# A minibinder at the strand edge of a DUF6036 protein

The starting design was an 81-residue minibinder that laid its third strand alongside a strand of its target, a DUF6036 domain-containing protein from Pseudomonadota. All structures and binding outcomes here were predicted computationally, and none came from an experiment.

Target: MHNDFKELFGFLNAEEVRYLVVGGYAVSLHAEPRATKDLDILVDPAGDNAIALFRALAAFGAPLEGMNPGSFTEPGAFFRMGVPPAMVDILPNIAGVDFNQAWARRVSAVVDPQTNLHAHFISAADLMEGKLASGRAQDLADAEALRAAGLAEPKEQPKKP

Starting binder: MIKVKETTRIRKDGKLETRIKYTYETEEEKKEAQKMALALAEKIAEEKKMFMAMISAGENDPPDSVSLLDKEGNKIIFDAN

This is the structural model for those sequences.
């Protein structure tokens, strides 16, 4: 994991931001690792969390001119930052996933063993639901990888064979 | 027609801010200017190892602006709003 991503998690945790790692790093946590450059973070769009996120990004040193906490809450919008090609996407929503329910199921994982740095990850089940709802070719491949790992179930429980 | 104007100012903290302003006449030109601004910003950020930041309204919507920041605190703002 890129050092800038580890530094970001430190600031997110210090401000007690409610966030979930999603996308390729979350697939790698729950299923077989795959090559992943970008960090994708789902955030609670609630007003108090938007304020905490804005503080964390400012402390991290992101250029936030013309932005305010409300900038991070608009449905469909996303904030992208970093030194290419290693980018971070911060999203207020993803298809098929309710943030409050996913937050209650969050998984804590170590992202830097040297500092014992933890980050909050989406659960395998919620990740699979989001991938199925998104429906793109890579998303369906990721959903199948999660299913094969035995860590995720669709909303309907499968019948026993 | 898409037009481009570059201006540079010295901020209160002594750091430079360069603004590359795109102007346009139609919605089609706006989207093209936004894509041009993003492509150039990404190229410069990768080449010079500058930190890039932007907000996009959606996956298929190019951003209104892109900000680059170097290690000395100097900025380049690609403004297609």
């Amino acid at each position: 994991m890129h050092n800038d991503f580890k530094e970001l998690f430190g600031f997110l945790n210090a401000e007690e931001v409610r966030y979930l790692v999603v996308g390729g790093y979350a697939v790698s946590l729950h299923a077989e690792p795959r090559a992943t450059k970008d960090l994708d973070i789902l955030v609670d769009p609630a007003g108090d969390n938007a304020i905490a996120l804005f503080r964390a990004l400012a402390a991290f040193g992101a250029p936030l001119e013309g932005m305010n906490p409300g900038s991070f809450t608009e449905p469909g919008a996303f904030f992208r930052m970093g030194v290419p090609p290693a980018m971070v996407d911060i999203l207020p929503n993803i298809a098929g996933v309710d943030f409050n329910q996913a937050w209650a199921r969050r998984v804590s994982a170590v992202v830097d063993p040297q500092t014992n740095l933890h980050a909050h990850f989406i659960s395998a089940a919620d990740l699979m639901e989001g991938k199925l709802a998104s429906g793109r070719a890579q998303d369906l491949a990721d959903a199948e990888a999660l299913r094969a790992a035995g860590l995720a179930e669709p909303k309907e429980q499968p019948k026993k064979p | 027609m898409i037009k481009v104007k570059e201006t540079t100012r010295i901020r209160k903290d002594g750091k430079l801010e360069t603004r590359i302003k795109y102007t346009y006449e139609t919605e089609e030109e706006k989207k093209e200017a936004q894509k041009m601004a993003l492509a150039l910003a990404e190229k410069i950020a990768e080449e010079k190892k500058m930190f890039m930041a932007m907000i996009s309204a959606g996956e298929n919507d190019p951003p209104d602006s892109v900000s680059l920041l170097d290690k000395e605190g100097n900025k380049i703002i690609f403004d297609a709003n």

Binder Met52, Met54 and Ser56 formed backbone hydrogen bonds with target Gly82, Arg80 and Phe78, respectively. The alternating binder side chains, Phe51, Ala53 and Ile55, covered a hydrophobic target patch that included Pro63, Met67 and Phe79. Salt bridges joined binder Glu59 to target Arg136 and binder Lys75 to target Glu65. Each variant was made by mutating the best binder so far, called the parent.

## The paired strand and its flanking charges

The Glu59→Lys variant seemed, in the prediction, to bind far less strongly than the parent. It lacked a reliable pose, plausibly because the loop now offered target Arg136 a like charge.

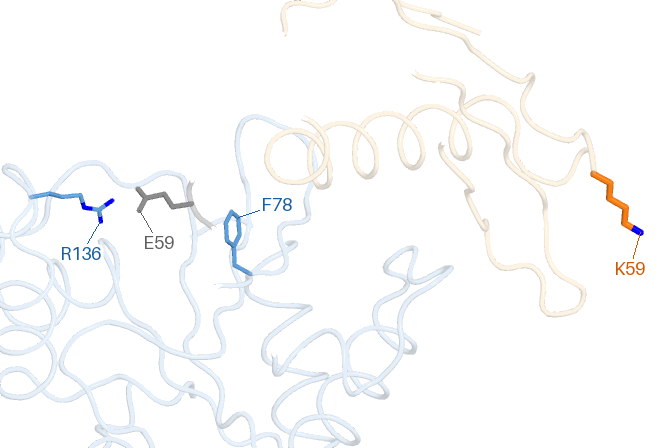
Glu59→Lys overlaid on the parent's pose, with the old side chain gray, the new one orange, and target Phe78 and Arg136 blue. These views use one predicted model apiece and draw its polar contacts as dashes; a bond that most other predictions lack is treated as absent in the text.

Versus the parent, Ile55→Phe was predicted to be a much weaker binder. Isoleucine had nestled against target Met67, Ser71 and Phe79, whereas phenylalanine held no lasting contact and the binder shifted. The rigid ring, although hydrophobic, may have been too bulky.

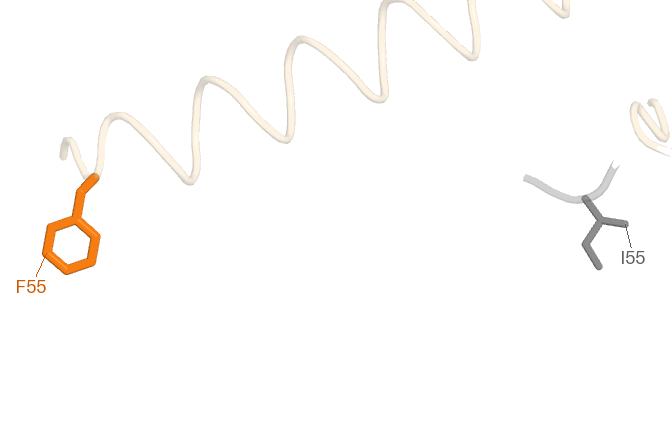
Ile55→Phe, with the parent overlaid on the variant's pose and no target residue near enough to draw.

Lys75→Asp was a large loss for modelled binding. A short acid on the fifth strand replaced the partner of target Glu65, and the binder could not be placed reliably, perhaps owing to repulsion.

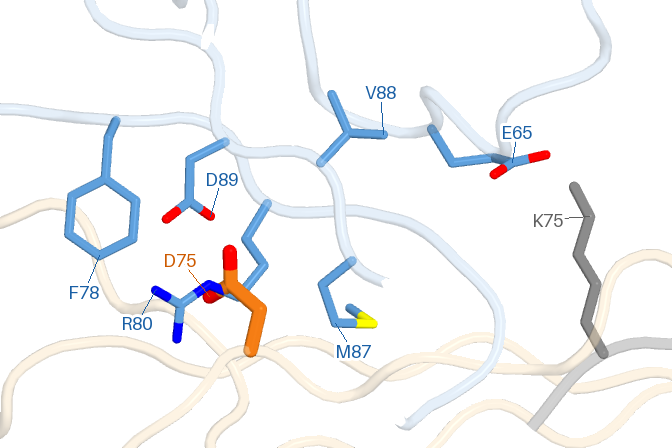
Lys75→Asp overlaid on the parent's pose, with target residues including Glu65 and Arg80.

For Glu46→Lys + Phe51→His + Ala53→Glu, binding was expected to be far weaker than the parent's. Binder Glu46 had been peripheral, but Phe51 had lain against target Phe60, Pro63, Met81 and their neighbors, and Ala53 against target Pro63 and Phe79. No dependable complex emerged, possibly because polar groups now faced this greasy surface.

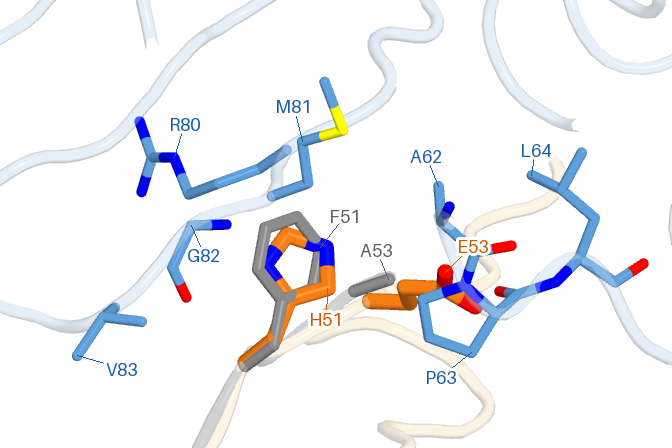
Phe51→His + Ala53→Glu overlaid on the parent's pose, with target Pro63, Met81 and Val83.

The prediction for Ser56→Leu was a steep decline in affinity from the parent. Serine had both touched and hydrogen-bonded to target Phe78, while leucine made no stable contact in a different pose. Leucine can form the same backbone bond, so its size may have been the obstacle.

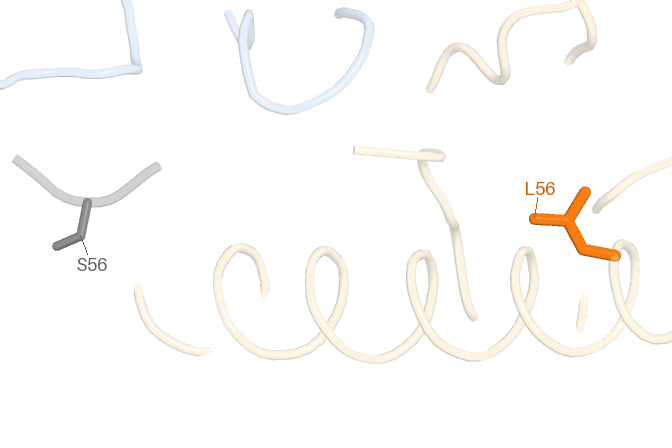
Ser56→Leu, with the parent overlaid on the variant's pose and no target residue within drawing range.

With Lys49→Met + Ile55→Trp + Lys75→Asn, computed affinity worsened sharply. Binder Lys49 had only grazed target Val83, but the other mutations put a large ring at the site facing target Met67 and removed the charge opposite target Glu65. Either could explain why the pose became uncertain.

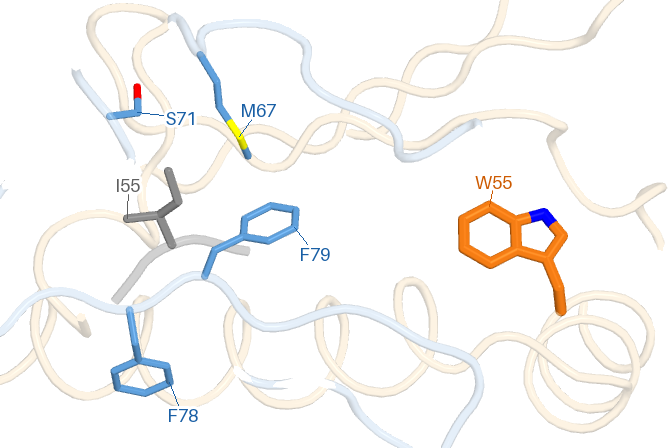
Ile55→Trp overlaid on the parent's pose, with target Met67, Ser71 and Phe79.

The Met52→Phe + Ser56→Ala + Lys75→Arg variant appeared, as modelled, to bind much less strongly than the parent. The original residues had contacted target Met87, Phe78 and Glu65, respectively. These fairly conservative changes left no trustworthy pose, and the contacts did not reveal why.

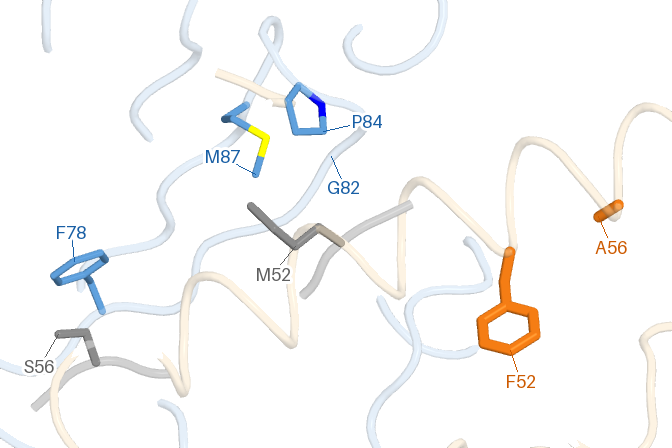
Met52→Phe + Ser56→Ala overlaid on the parent's pose, with target Phe78, Gly82 and Met87.

Against the parent, Ala45→Glu + Ala53→Glu + Leu69→Gln was computed to be by far the weaker binder. Nonpolar side chains that had met target Pro84, Pro63 and Phe79 became polar, and no clear pose remained. The cost of stripping water from the new groups was a likely contributor.

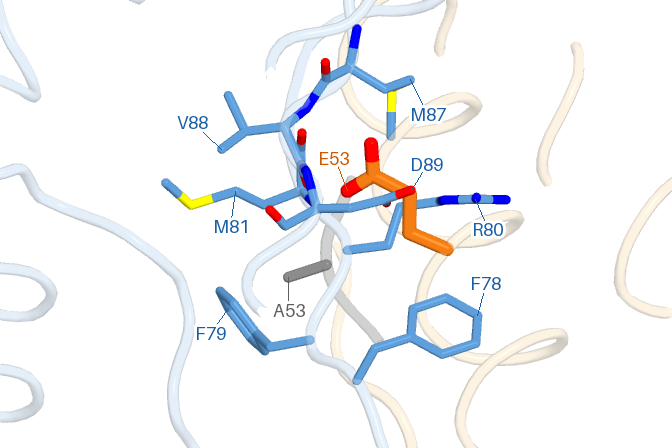
Ala53→Glu overlaid on the parent's pose, with target Phe79, Arg80 and Met81.

## The loops and the neighboring strands

Lys49→Gly was a gain for predicted binding, and this variant became the parent. Both residues merely brushed target Val83, so direct contact did not explain it, but glycine may have eased the turn into the paired strand. Elsewhere, binder Glu59 gave up its salt bridge with target Arg136 and took over from binder Ser56 in packing against target Phe78.

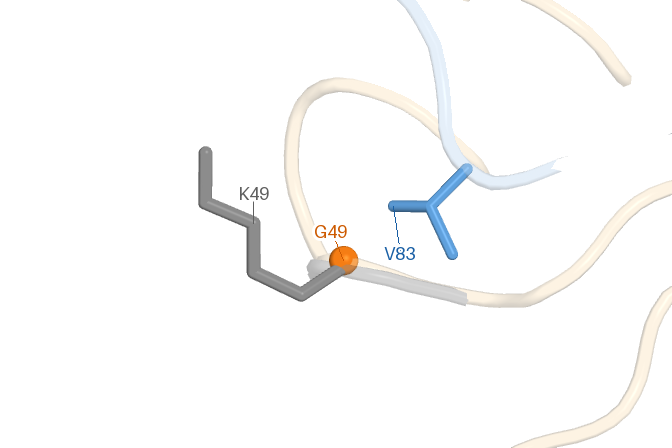
Lys49→Gly beside target Val83.

For Ile55→Tyr + Ser67→Gly + Ile77→Leu, expected binding was far weaker than the parent's. Tyrosine retained contact with target Met67 and Phe79 and hydrogen-bonded to the backbone of target Ser71, but lost isoleucine's contact with target Phe72. Glycine let go of target Pro63, while leucine still met target Glu65. Ring bulk or a glycine-loosened fourth strand may have outweighed the added bond.

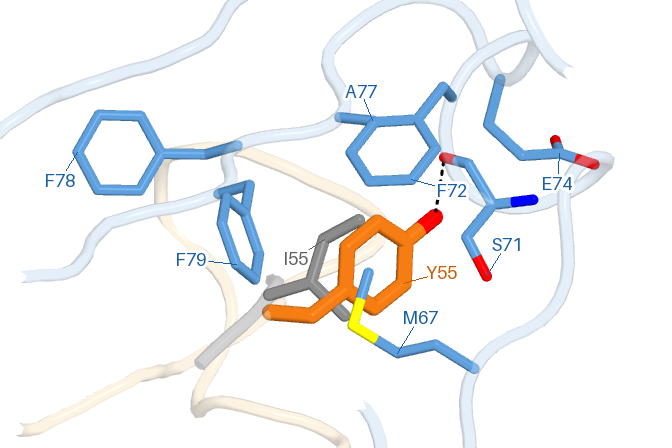
Ile55→Tyr among target Met67, Ser71, Phe72 and Phe79.

The affinity prediction for Ser67→Thr showed no real departure from the parent, which was kept. Both side chains rested on target Pro63, so the extra methyl group apparently added little.

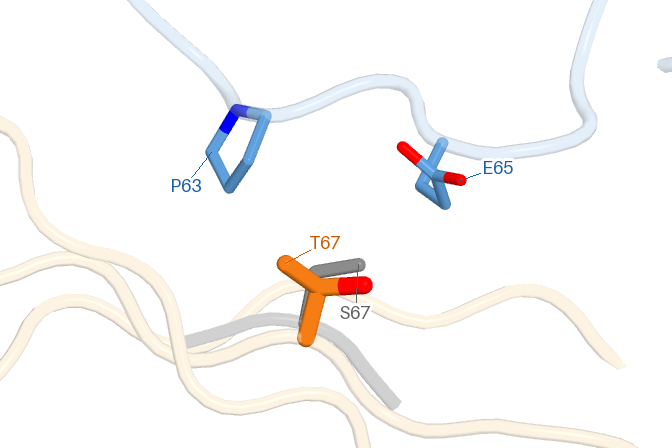
Ser67→Thr beside target Pro63 and Glu65.

With Ala57→Thr, modelled affinity worsened greatly. Either residue only skimmed the target loop around Gly76. Binder Glu59 swung from target Phe78 back to Arg136, and binder Ile77 lost touch with target Glu65. A branched side chain may have suited this binder loop poorly.

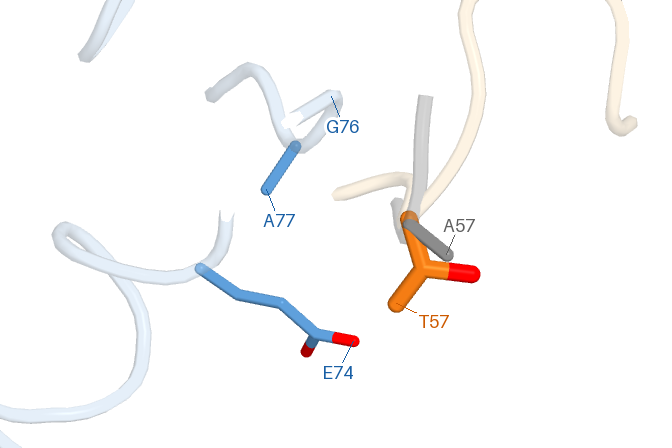
Ala57→Thr near target Glu74, Gly76 and Ala77.

The Met52→Phe + Ser65→Ile + Ser67→Thr variant seemed, by prediction, to bind more strongly than the parent, and all three mutations were carried forward. Phenylalanine kept the bond to target Gly82 and the contact with target Met87, and also reached target Arg80, whose side chain can pack well against aromatic rings. Isoleucine leaned on target Glu65, which serine had scarcely reached, and threonine stayed on target Pro63. Since Ser67→Thr alone had been neutral, the other two were likelier contributors, though neither was isolated.

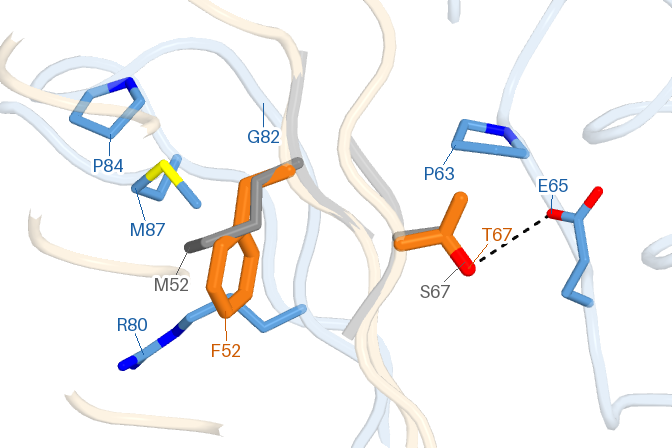
Met52→Phe + Ser67→Thr with target Pro63, Glu65, Arg80 and Met87.

## The helix and the middle of the paired strand

Compared with the parent, Ala45→Tyr + Glu46→Ser + Phe52→Lys was predicted to be much the weaker binder. On the helix, tyrosine still met target Pro84 and serine made no persistent contact. Lysine preserved the backbone bond but lost the packing against target Arg80 and Met87, and that arginine may have repelled it.

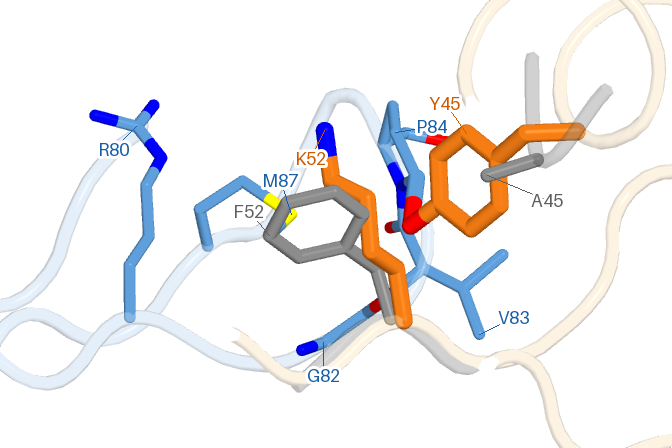
Ala45→Tyr + Phe52→Lys with target Arg80, Pro84 and Met87.

Phe52→Met + Ala57→Val + Ile65→Tyr was a loss for computed binding. Methionine kept only the bond to target Gly82, valine hardly engaged the target, and tyrosine lay against target Glu65 and Gly66. The missing phenylalanine ring or renewed branching at binder position 57 could have been responsible.

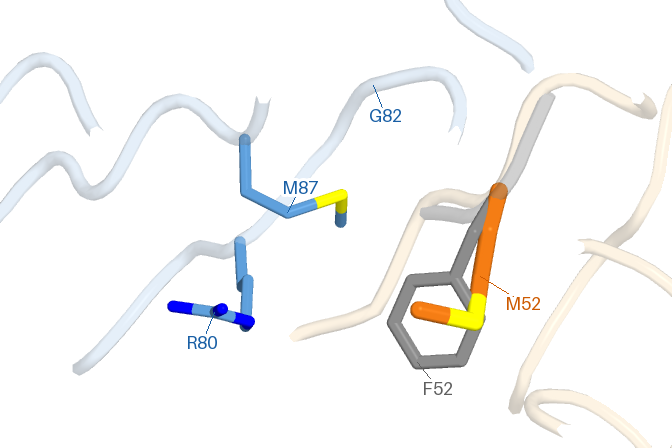
Phe52→Met with target Arg80, Gly82 and Met87.

For Ala53→Glu, binding was expected to fall far below the parent's. Alanine had sat against target Pro63, and glutamate left no credible pose. Previously seen only in combinations, this mutation sufficed alone, probably by forcing a larger, charged group into the hydrophobic patch.

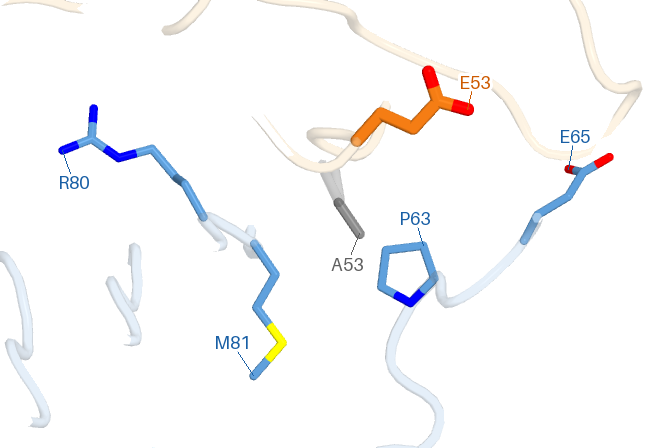
Ala53→Glu overlaid on the parent's pose, with target Pro63, Glu65, Arg80 and Met81.

The prediction for Ala45→Ile was a large drop in affinity from the parent. Isoleucine still touched target Pro84, and binder Phe52 and Ala53 even gained contacts, so the contacts left this result unexplained. One possibility was that β-branched isoleucine suited the helix less well than alanine.

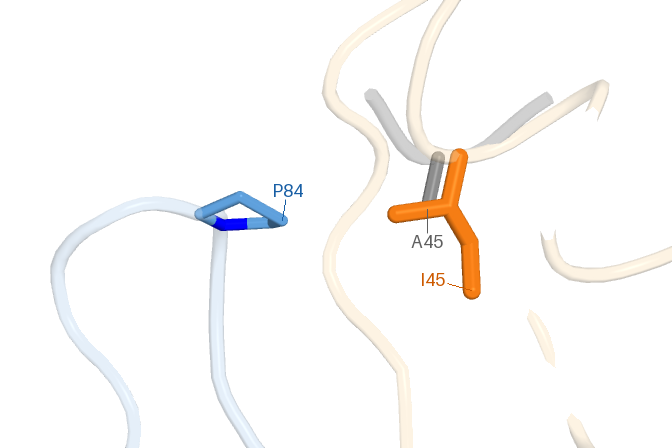
Ala45→Ile beside target Pro84.

## The interface as a whole

The best design carried Lys49→Gly + Met52→Phe + Ser65→Ile + Ser67→Thr. Its predicted binding was far better than the starting design's, and its interface was modelled with confidence.

Final binder: MIKVKETTRIRKDGKLETRIKYTYETEEEKKEAQKMALALAEKIAEEKGMFFAMISAGENDPPDIVTLLDKEGNKIIFDAN

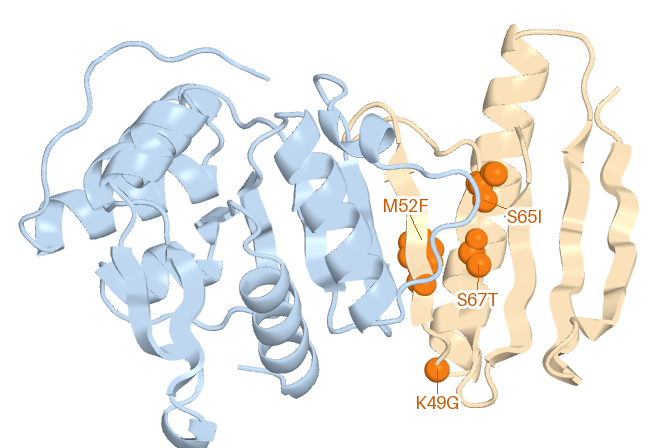
The final complex, with the target pale blue, the binder pale orange, and side chains that differ from the start as orange spheres.

The predictions favored a binder strand paired with target Phe78, Arg80 and Gly82, presenting closely fitted hydrophobic side chains: phenylalanine at binder position 51, alanine at 53 and isoleucine at 55. Around this core, they favored glycine at 49 and, as a set, phenylalanine at 52, isoleucine at 65 and threonine at 67, although serine did as well at 67 when compared alone.

They also favored keeping binder positions 45, 56 and 57 small, and avoiding aromatic rings at 55, acids at 53 or 75, and lysine at 59. Extra contacts alone were a poor guide, since several variants gained them while losing predicted affinity.